# Varying a nanobody against a GntR family regulator

The surface this nanobody covers runs from the end of a helix through short strands and loops to a second helical patch, mixing hydrophobic side chains, charged groups and exposed backbone. It belongs to a GntR family transcriptional regulator from Bacillales, and the sequence shown may be just one domain of the protein. All structures here are computer models, and all effects on binding are predicted from them, not measured.

Target sequence: MLELTPNLNVNSKKALYVQLYEYIKKEIKDGSIVPFTKLPAKRKLAIHLQVSKNTVEAAYEQLLAEGYIESISRKGYFVCKIEQMLFCMQD

Starting nanobody: QVQLQESGGGLVQAGGSLRLSCAASGSTSSLNMTGWYRQAPGKQRELVAVITPKASNYADSVKGRFTISRDNAKNTVYLQMDSLRPEDTAVYYCNARNRLNPRENYWGQGTQVTVSS

Backbone model:
């Protein structure tokens, strides 16, 4: 199971969803999280990190929009294959 | 300039094993992700295994049968393929890249793997 350990700071000027998004993006970009990896379900991650489900949804939506992850129907969210990430990096 | 040379392909009976090698030469220090892709006739090229200094993973269709590994001293990435099936028949390509720089994206010429029933 993938374990995410961001250091979220509720007193920061950055919204929590931005902090979570930046953490996951960094882990993908530095090779700690590789293609084929399944991200935790949104509700489970929210409970684990003690944040709202909306916080996780916003982070996942931004990762989706930027092509770092993809949604596979009835299976969840997965880190994109290398080709899809290259399209995002060019934007 | 980087060159990738695949080797280790061939003909093998179902249930057999092959080990593919991808030897890299040239200015390779910024390359941080290596993948093995395969393409069967009439099909799209698909990623089957990937490795970075921190992690590796596999497509579901090969998980438990294929193992990707790296020998940094030889600048070589391997794909150990066990329990081969006829549907694994394809040209196998090595790809090495810098994840943050699309200009640093290199492919080998491919090596044929044929699995007879």
């Amino acid at each position: 199971m993938l374990e995410l350990t961001p250091n979220l700071n509720v007193n920061s000027k950055k919204a929590l969803y931005v902090q979570l998004y930046e953490y996951i993006k960094k882990e993908i970009k530095d090779g700690s999280i590789v293609p084929f990896t399944k991200l935790p379900a949104k509700r489970k991650l929210a409970i684990h990190l003690q944040v709202s489900k909306n916080t996780v949804e916003a982070a996942y939506e931004q990762l989706l929009a930027e092509g770092y992850i993809e949604s596979i129907s009835r299976k969840g969210y997965f880190v994109c294959k290398i080709e899809q990430m290259l399209f995002c990096m060019q934007d | 300039q980087v060159q990738l040379q695949e080797s280790g392909g061939g003909l093998v009976q179902a249930g057999g094993s092959l080990r593919l090698s991808c030897a890299a030469s040239g200015s390779t220090s910024s390359l941080n992700m290596t993948g093995w892709y395969r393409q069967a006739p009439g099909k799209q090229r698909e990623l089957v295994a990937v490795i970075t200094p921190k992690a590796s993973n596999y497509a579901d269709s090969v998980k438990g049968r294929f193992t990707i590994s790296r020998d940094n001293a030889k600048n070589t990435v391997y794909l150990q393929m066990d329990s081969l099936r006829p549907e694994d028949t394809a040209v196998y390509y090595c790809n090495a890249r810098n994840r943050l720089n699309p200009r640093e994206n290199y492919w080998g010429q491919g090596t044929q793997v044929t699995v007879s029933s």

Residues are numbered sequentially along each chain, not by an antibody scheme. Each variant is made from the current lead, initially the starting nanobody, and compared with it.

## Val50 to Gln

Q: What happens when Val50 in the binder's CDR2 becomes Gln?

A: Predicted binding is weaker. Val50 nestles against the target's Val34, Pro35, Phe36 and Ile82, whereas the Gln variant cannot be placed reliably. A longer, polar side chain probably suits this hydrophobic patch poorly, and Val50 stays.

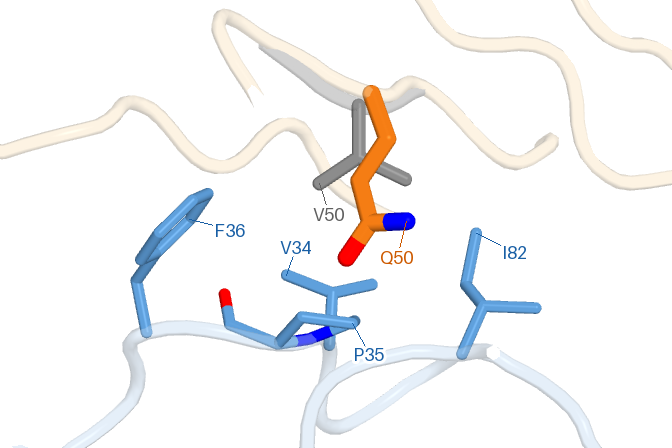
Val50 to Gln, overlaid on the earlier pose near the target's Val34, Pro35, Phe36 and Ile82, with the old side chain gray, the new one orange and target residues blue. Dashes in these pictures mark polar contacts in a single prediction; the description keeps to bonds found in a majority of the models.

## Ala55 to Ser

Q: How does the binder respond to replacing Ala55 with Ser in CDR2?

A: It is less likely to bind, by the model. The methyl group of Ala55 rests on the target's Val34, and with Ser no dependable pose emerges. A hydroxyl may be costly to bury against that nonpolar neighbor, so the current lead keeps Ala55.

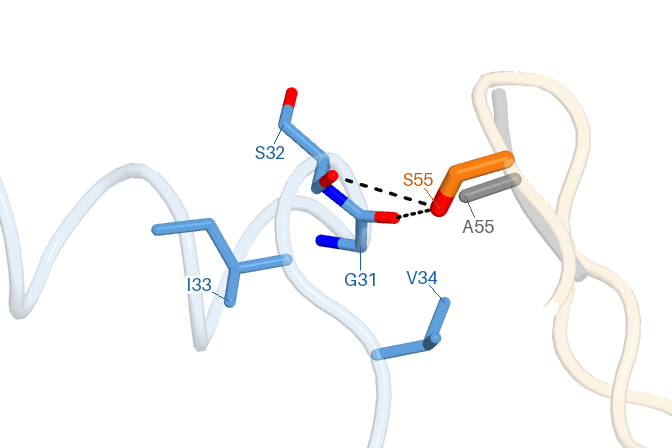
Ala55 to Ser, beside target residues Gly31 to Val34.

## Arg97 to Met

Q: What does changing Arg97 to Met do in CDR3?

A: Predicted binding is about the same. Arg97 lies against the target's Ile82, while Met only grazes Ile82 and Leu86. The binder's Lys54 also loses contact with target Gly31, and its Asn57 loses a hydrogen bond to the backbone of target Pro35. The charge at position 97 seems dispensable, but the replacement is not adopted.

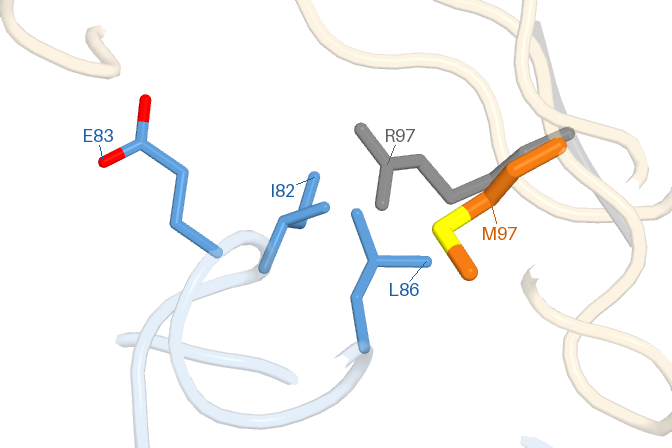
Arg97 to Met, near the target's Ile82, Glu83 and Leu86.

## Met33 to Ile and Asn57 to Trp

Q: How does Met33 to Ile in CDR1 fare alongside Asn57 to Trp in CDR2?

A: The pair is expected to reduce affinity. In the current lead, Met33 touches the target's Ile82, and Asn57 meets target Phe36 while bonding to the Pro35 backbone. The variant has no trustworthy pose and is dropped. Branching at position 33 or bulk at 57 could be responsible.

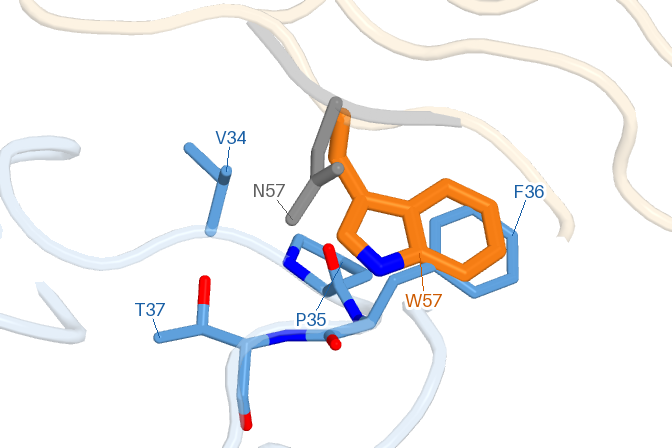
Asn57 to Trp, overlaid on the earlier pose near target residues Val34 to Thr37.

## Thr34 to Val and Tyr58 to Ala

Q: What follows from combining Thr34 to Val in CDR1 with Tyr58 to Ala in CDR2?

A: Predicted binding is stronger, and this becomes the current lead. Binder position 34 makes no consistent target contact as Thr or Val, and position 58 only brushes target Phe36 as Tyr or Ala. Three contacts even disappear: binder Val50 with target Phe36, binder Lys54 with target Gly31, and the bond from binder Asn57 to the target's Pro35 backbone. The contacts do not explain the gain, and neither replacement can be credited alone.

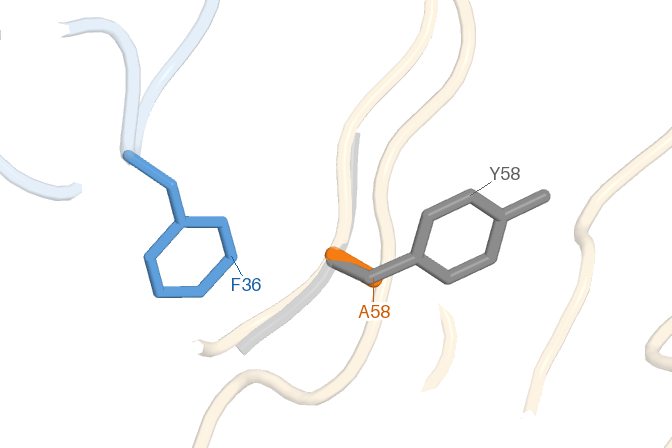
Tyr58 to Ala, next to the target's Phe36.

## Ser56 to Asn

Q: Does replacing Ser56 with Asn in CDR2 make a difference?

A: Expected affinity hardly moves. Both small polar residues skim the target's Val34, so Asn apparently adds little. Ser56 remains.

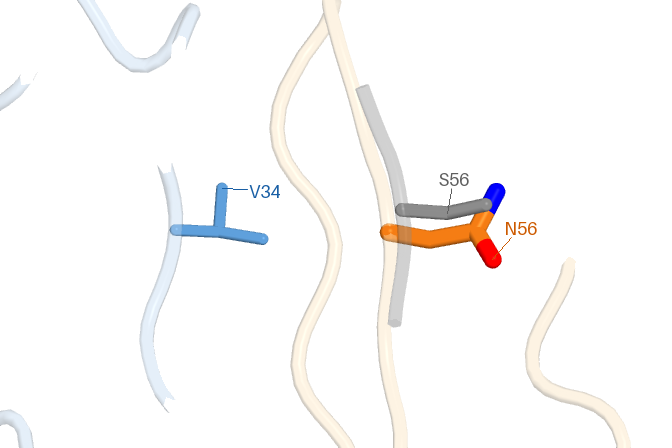
Ser56 to Asn, near the target's Val34.

## Leu100 to Ile

Q: What if Leu100 in CDR3 becomes its isomer, Ile?

A: The variant is about as likely to bind, by the model. Leu100 leans on the target's Lys29, which Ile reaches only lightly, while binder Lys54 regains contact with target Gly31. These small changes may offset each other, and Leu100 is retained.

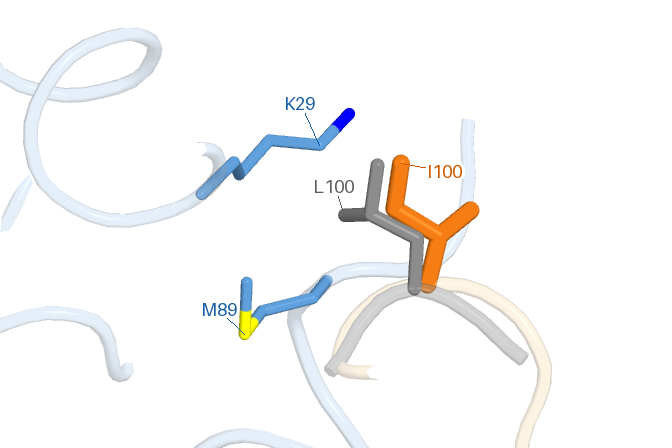
Leu100 to Ile, with the target's Lys29 and Met89.

## Arg99 to Asn

Q: What is the effect of shortening Arg99 to Asn in CDR3?

A: This replacement is expected to enhance affinity. Arg99 hydrogen-bonds to the backbone of the target's Ile28 and lies against its Lys29, Met85 and Met89. Asn gives up that packing but bonds to the backbone of both Ile28 and Lys29. A shorter, uncharged side chain may sit more comfortably at this helix end, beside a lysine. Asn99 joins the current lead.

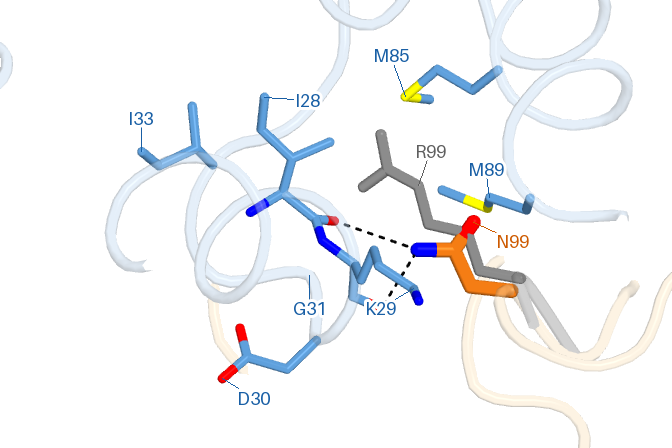
Arg99 to Asn, among target residues including Ile28, Lys29, Met85 and Met89.

## Ala58 to Asp and Arg97 to Phe

Q: What comes of pairing Ala58 to Asp with Arg97 to Phe?

A: Predicted binding is essentially unchanged. Asp58, like Ala, scarcely reaches target Phe36. Phe97 keeps the contact with target Ile82 and adds Leu86, while binder Met33 and Val50 pick up target Met85 and Ile82, respectively. However, binder Asn99 loses its bond to target Ile28, and binder Leu100 leaves target Lys29. Gains on one side may cancel losses on the other, and neither replacement is kept.

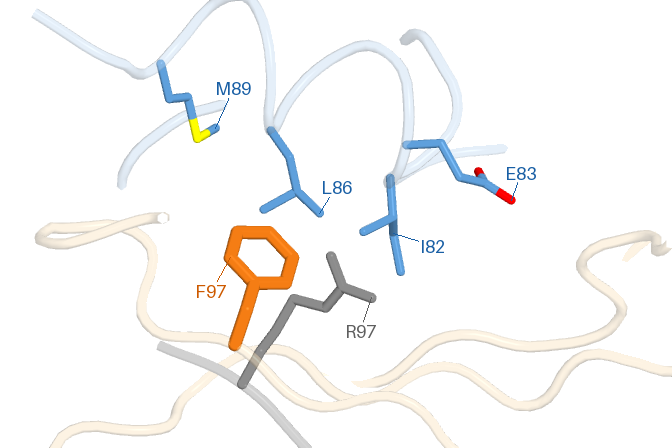
Arg97 to Phe, near the target's Ile82, Glu83, Leu86 and Met89.

## Met33 to Phe and Asn57 to Trp

Q: How does the binder handle Met33 to Phe together with Asn57 to Trp?

A: It is far less likely to bind, by the model. In the current lead, Met33 rests on target Ile82, and Asn57 contacts target Phe36 and hydrogen-bonds to Thr37. With two aromatic rings in their place, no reliable pose is found, possibly because of crowding. Both variants containing Trp57 also alter position 33, so the cause cannot be isolated. Met33 and Asn57 stay.

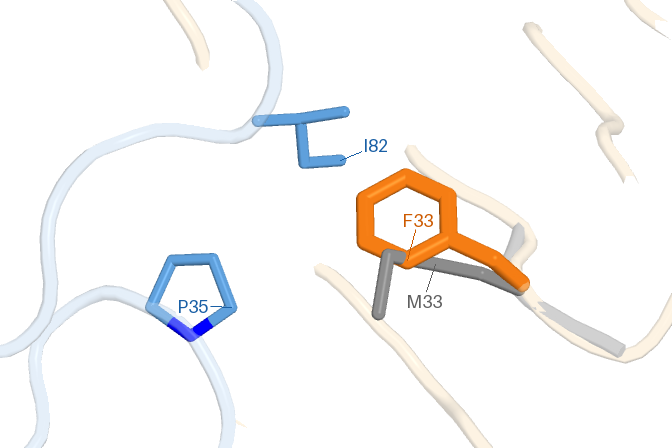
Met33 to Phe, overlaid on the earlier pose near the target's Pro35 and Ile82.

## Ser56 to Asn, with Asn99 present

Q: How does Ser56 to Asn behave now that the binder carries Asn99?

A: Again, no real change in affinity is expected. Either residue makes only glancing contact with the target's Val34, and the current lead stands.

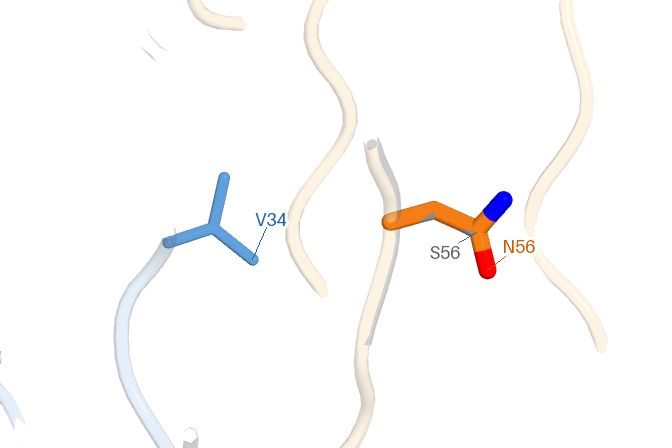
Ser56 to Asn, beside the target's Val34.

## Arg97 to Asp

Q: What does reversing a CDR3 charge, with Arg97 to Asp, do?

A: Predicted binding stays about level, although the pose shifts. Where Arg meets target Ile82, Asp just grazes Lys81. Binder Met33 trades target Ile82 for Pro35 and Lys81, and binder Leu47 also reaches Lys81. The bonds from binder Asn57 to target Thr37 and from binder Asn99 to target Ile28 are lost. The new arrangement seems to compensate without adding anything, so Arg97 stays.

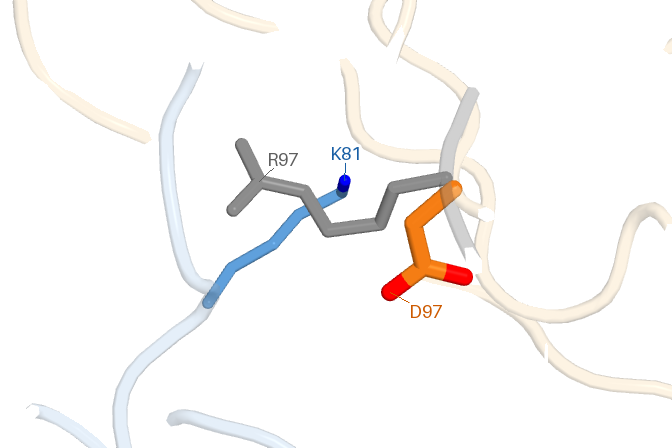
Arg97 to Asp near the target's Lys81, with the old binder overlaid on the new pose.

## Asn99 to Ile and Pro102 to His

Q: What results from Asn99 to Ile plus Pro102 to His, both in CDR3?

A: This variant is more likely to bind, by the model, and becomes the current lead. Ile99 exchanges the hydrogen bonds to the target's Ile28 and Lys29 backbone for packing against Lys29, whose long carbon chain can suit a nonpolar partner. Pro102 brushes target Leu86, whereas His has no lasting contact. Binder Thr52 gains target Val34, and binder Leu47 loses target Pro35. The contacts point toward Ile99, but this variant alone cannot separate the two replacements.

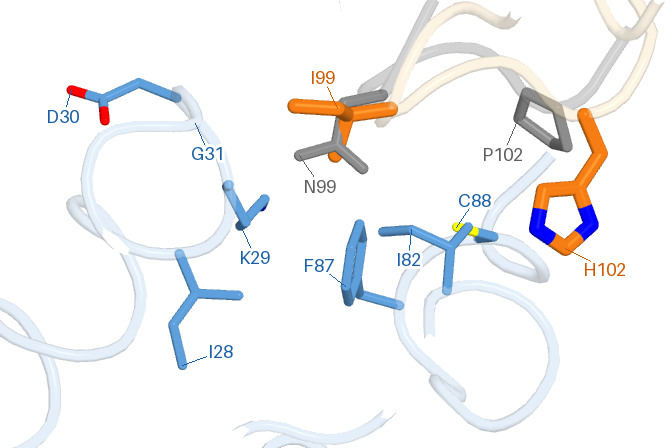
Asn99 to Ile and Pro102 to His, with target residues including Ile28, Lys29, Ile82 and Phe87.

## Ile99 to Leu and Asn101 to Gln

Q: How do Ile99 to Leu and Asn101 to Gln affect CDR3?

A: Together they are expected to reduce affinity. Ile99 sits firmly on the target's Lys29, while Leu only skims Ile28 through Gly31 and Met89. Position 101 has no regular target contact as Asn or Gln. A looser fit at 99 is a plausible cause, though an effect of Gln101 on the loop cannot be excluded. Both are discarded.

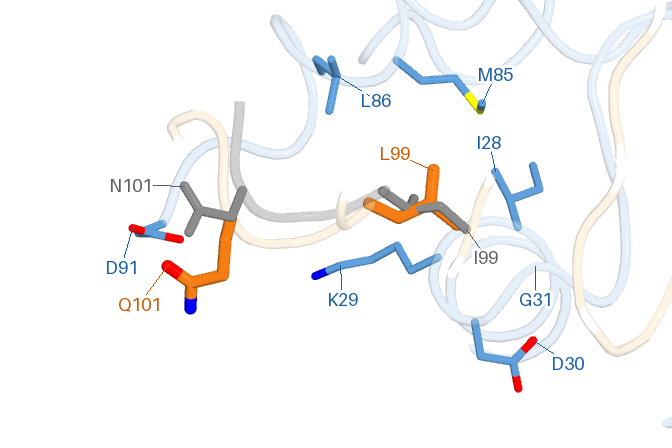
Ile99 to Leu and Asn101 to Gln, with target residues including Ile28 to Gly31, Met85 and Leu86.

## Ser56 to Asn and His102 to Pro

Q: What happens when Ser56 to Asn accompanies His102 to Pro?

A: Predicted binding is much the same, and the current lead is unchanged. Position 56 still only brushes target Val34, and neither His nor Pro at 102 holds a contact. Since Asn56 is neutral on its own, restoring Pro102 appears to cost little, which suggests that Ile99 supplies the earlier gain.

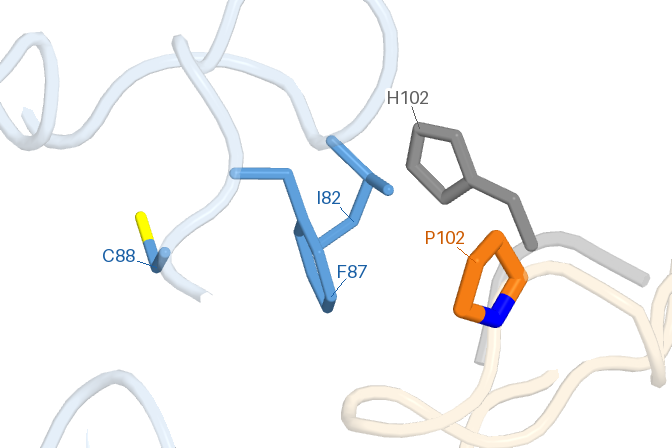
His102 to Pro, near the target's Ile82, Phe87 and Cys88.

## Ser56 to Ile and Arg97 to Asn

Q: What is the outcome of Ser56 to Ile combined with Arg97 to Asn?

A: Predicted binding is much weaker, and the pair is not kept. Ile56 grazes target Val34 just as Ser does. Asn97 loosens the contact with target Ile82, while binder Asn57 regains its bond to the target's Pro35 backbone. These modest changes do not explain so large a drop, especially as Met and Asp at 97 also loosen or lose that contact without penalty.

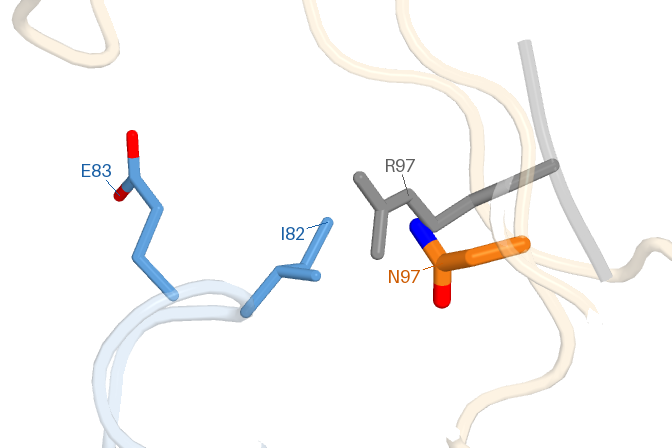
Arg97 to Asn, beside the target's Ile82 and Glu83.

## The resulting design

The best design overall carries Thr34 to Val, Tyr58 to Ala, Arg99 to Ile (by way of Asn) and Pro102 to His. Its predicted binding is far stronger than that of the starting nanobody, and its interface is modelled with confidence.

Final nanobody: QVQLQESGGGLVQAGGSLRLSCAASGSTSSLNMVGWYRQAPGKQRELVAVITPKASNAADSVKGRFTISRDNAKNTVYLQMDSLRPEDTAVYYCNARNILNHRENYWGQGTQVTVSS

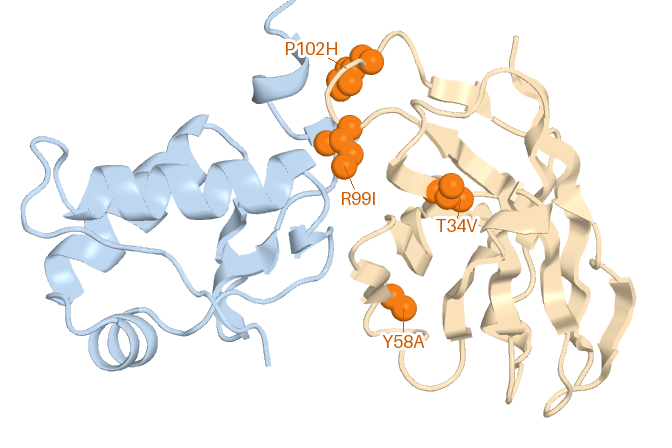
The final complex, with the target pale blue, the binder pale orange and side chains that differ from the start as orange spheres.

## What this target wants from a binder

The predictions favor compact nonpolar side chains at binder positions 50 and 55, against the target's Val34 and Pro35. Around them, binder Leu47, Asn57 and Ala59 cover target Phe36, and binder Met33 and Arg97 meet target Ile82. Polar contacts complete the interface: binder Thr52 bonds to the target's Gly31 backbone, Lys54 to its Asp30, Asn57 to its Thr37 and framework Tyr37 to its Glu83.

At the target's Lys29, the predictions favor binder Ile99 with Leu100 beside it, and both Ile and Asn at 99 are preferred to Arg. Binder Val34 and Ala58 are favored as a pair, for reasons the contacts leave open. Position 97 tolerates varied chemistry, and 56 accepts Ser or Asn.

The model argues against polar replacements at 50 and 55, Trp57 combined with Ile or Phe at 33, Leu99 with Gln101, and especially, among changes that keep a pose, Ile56 with Asn97.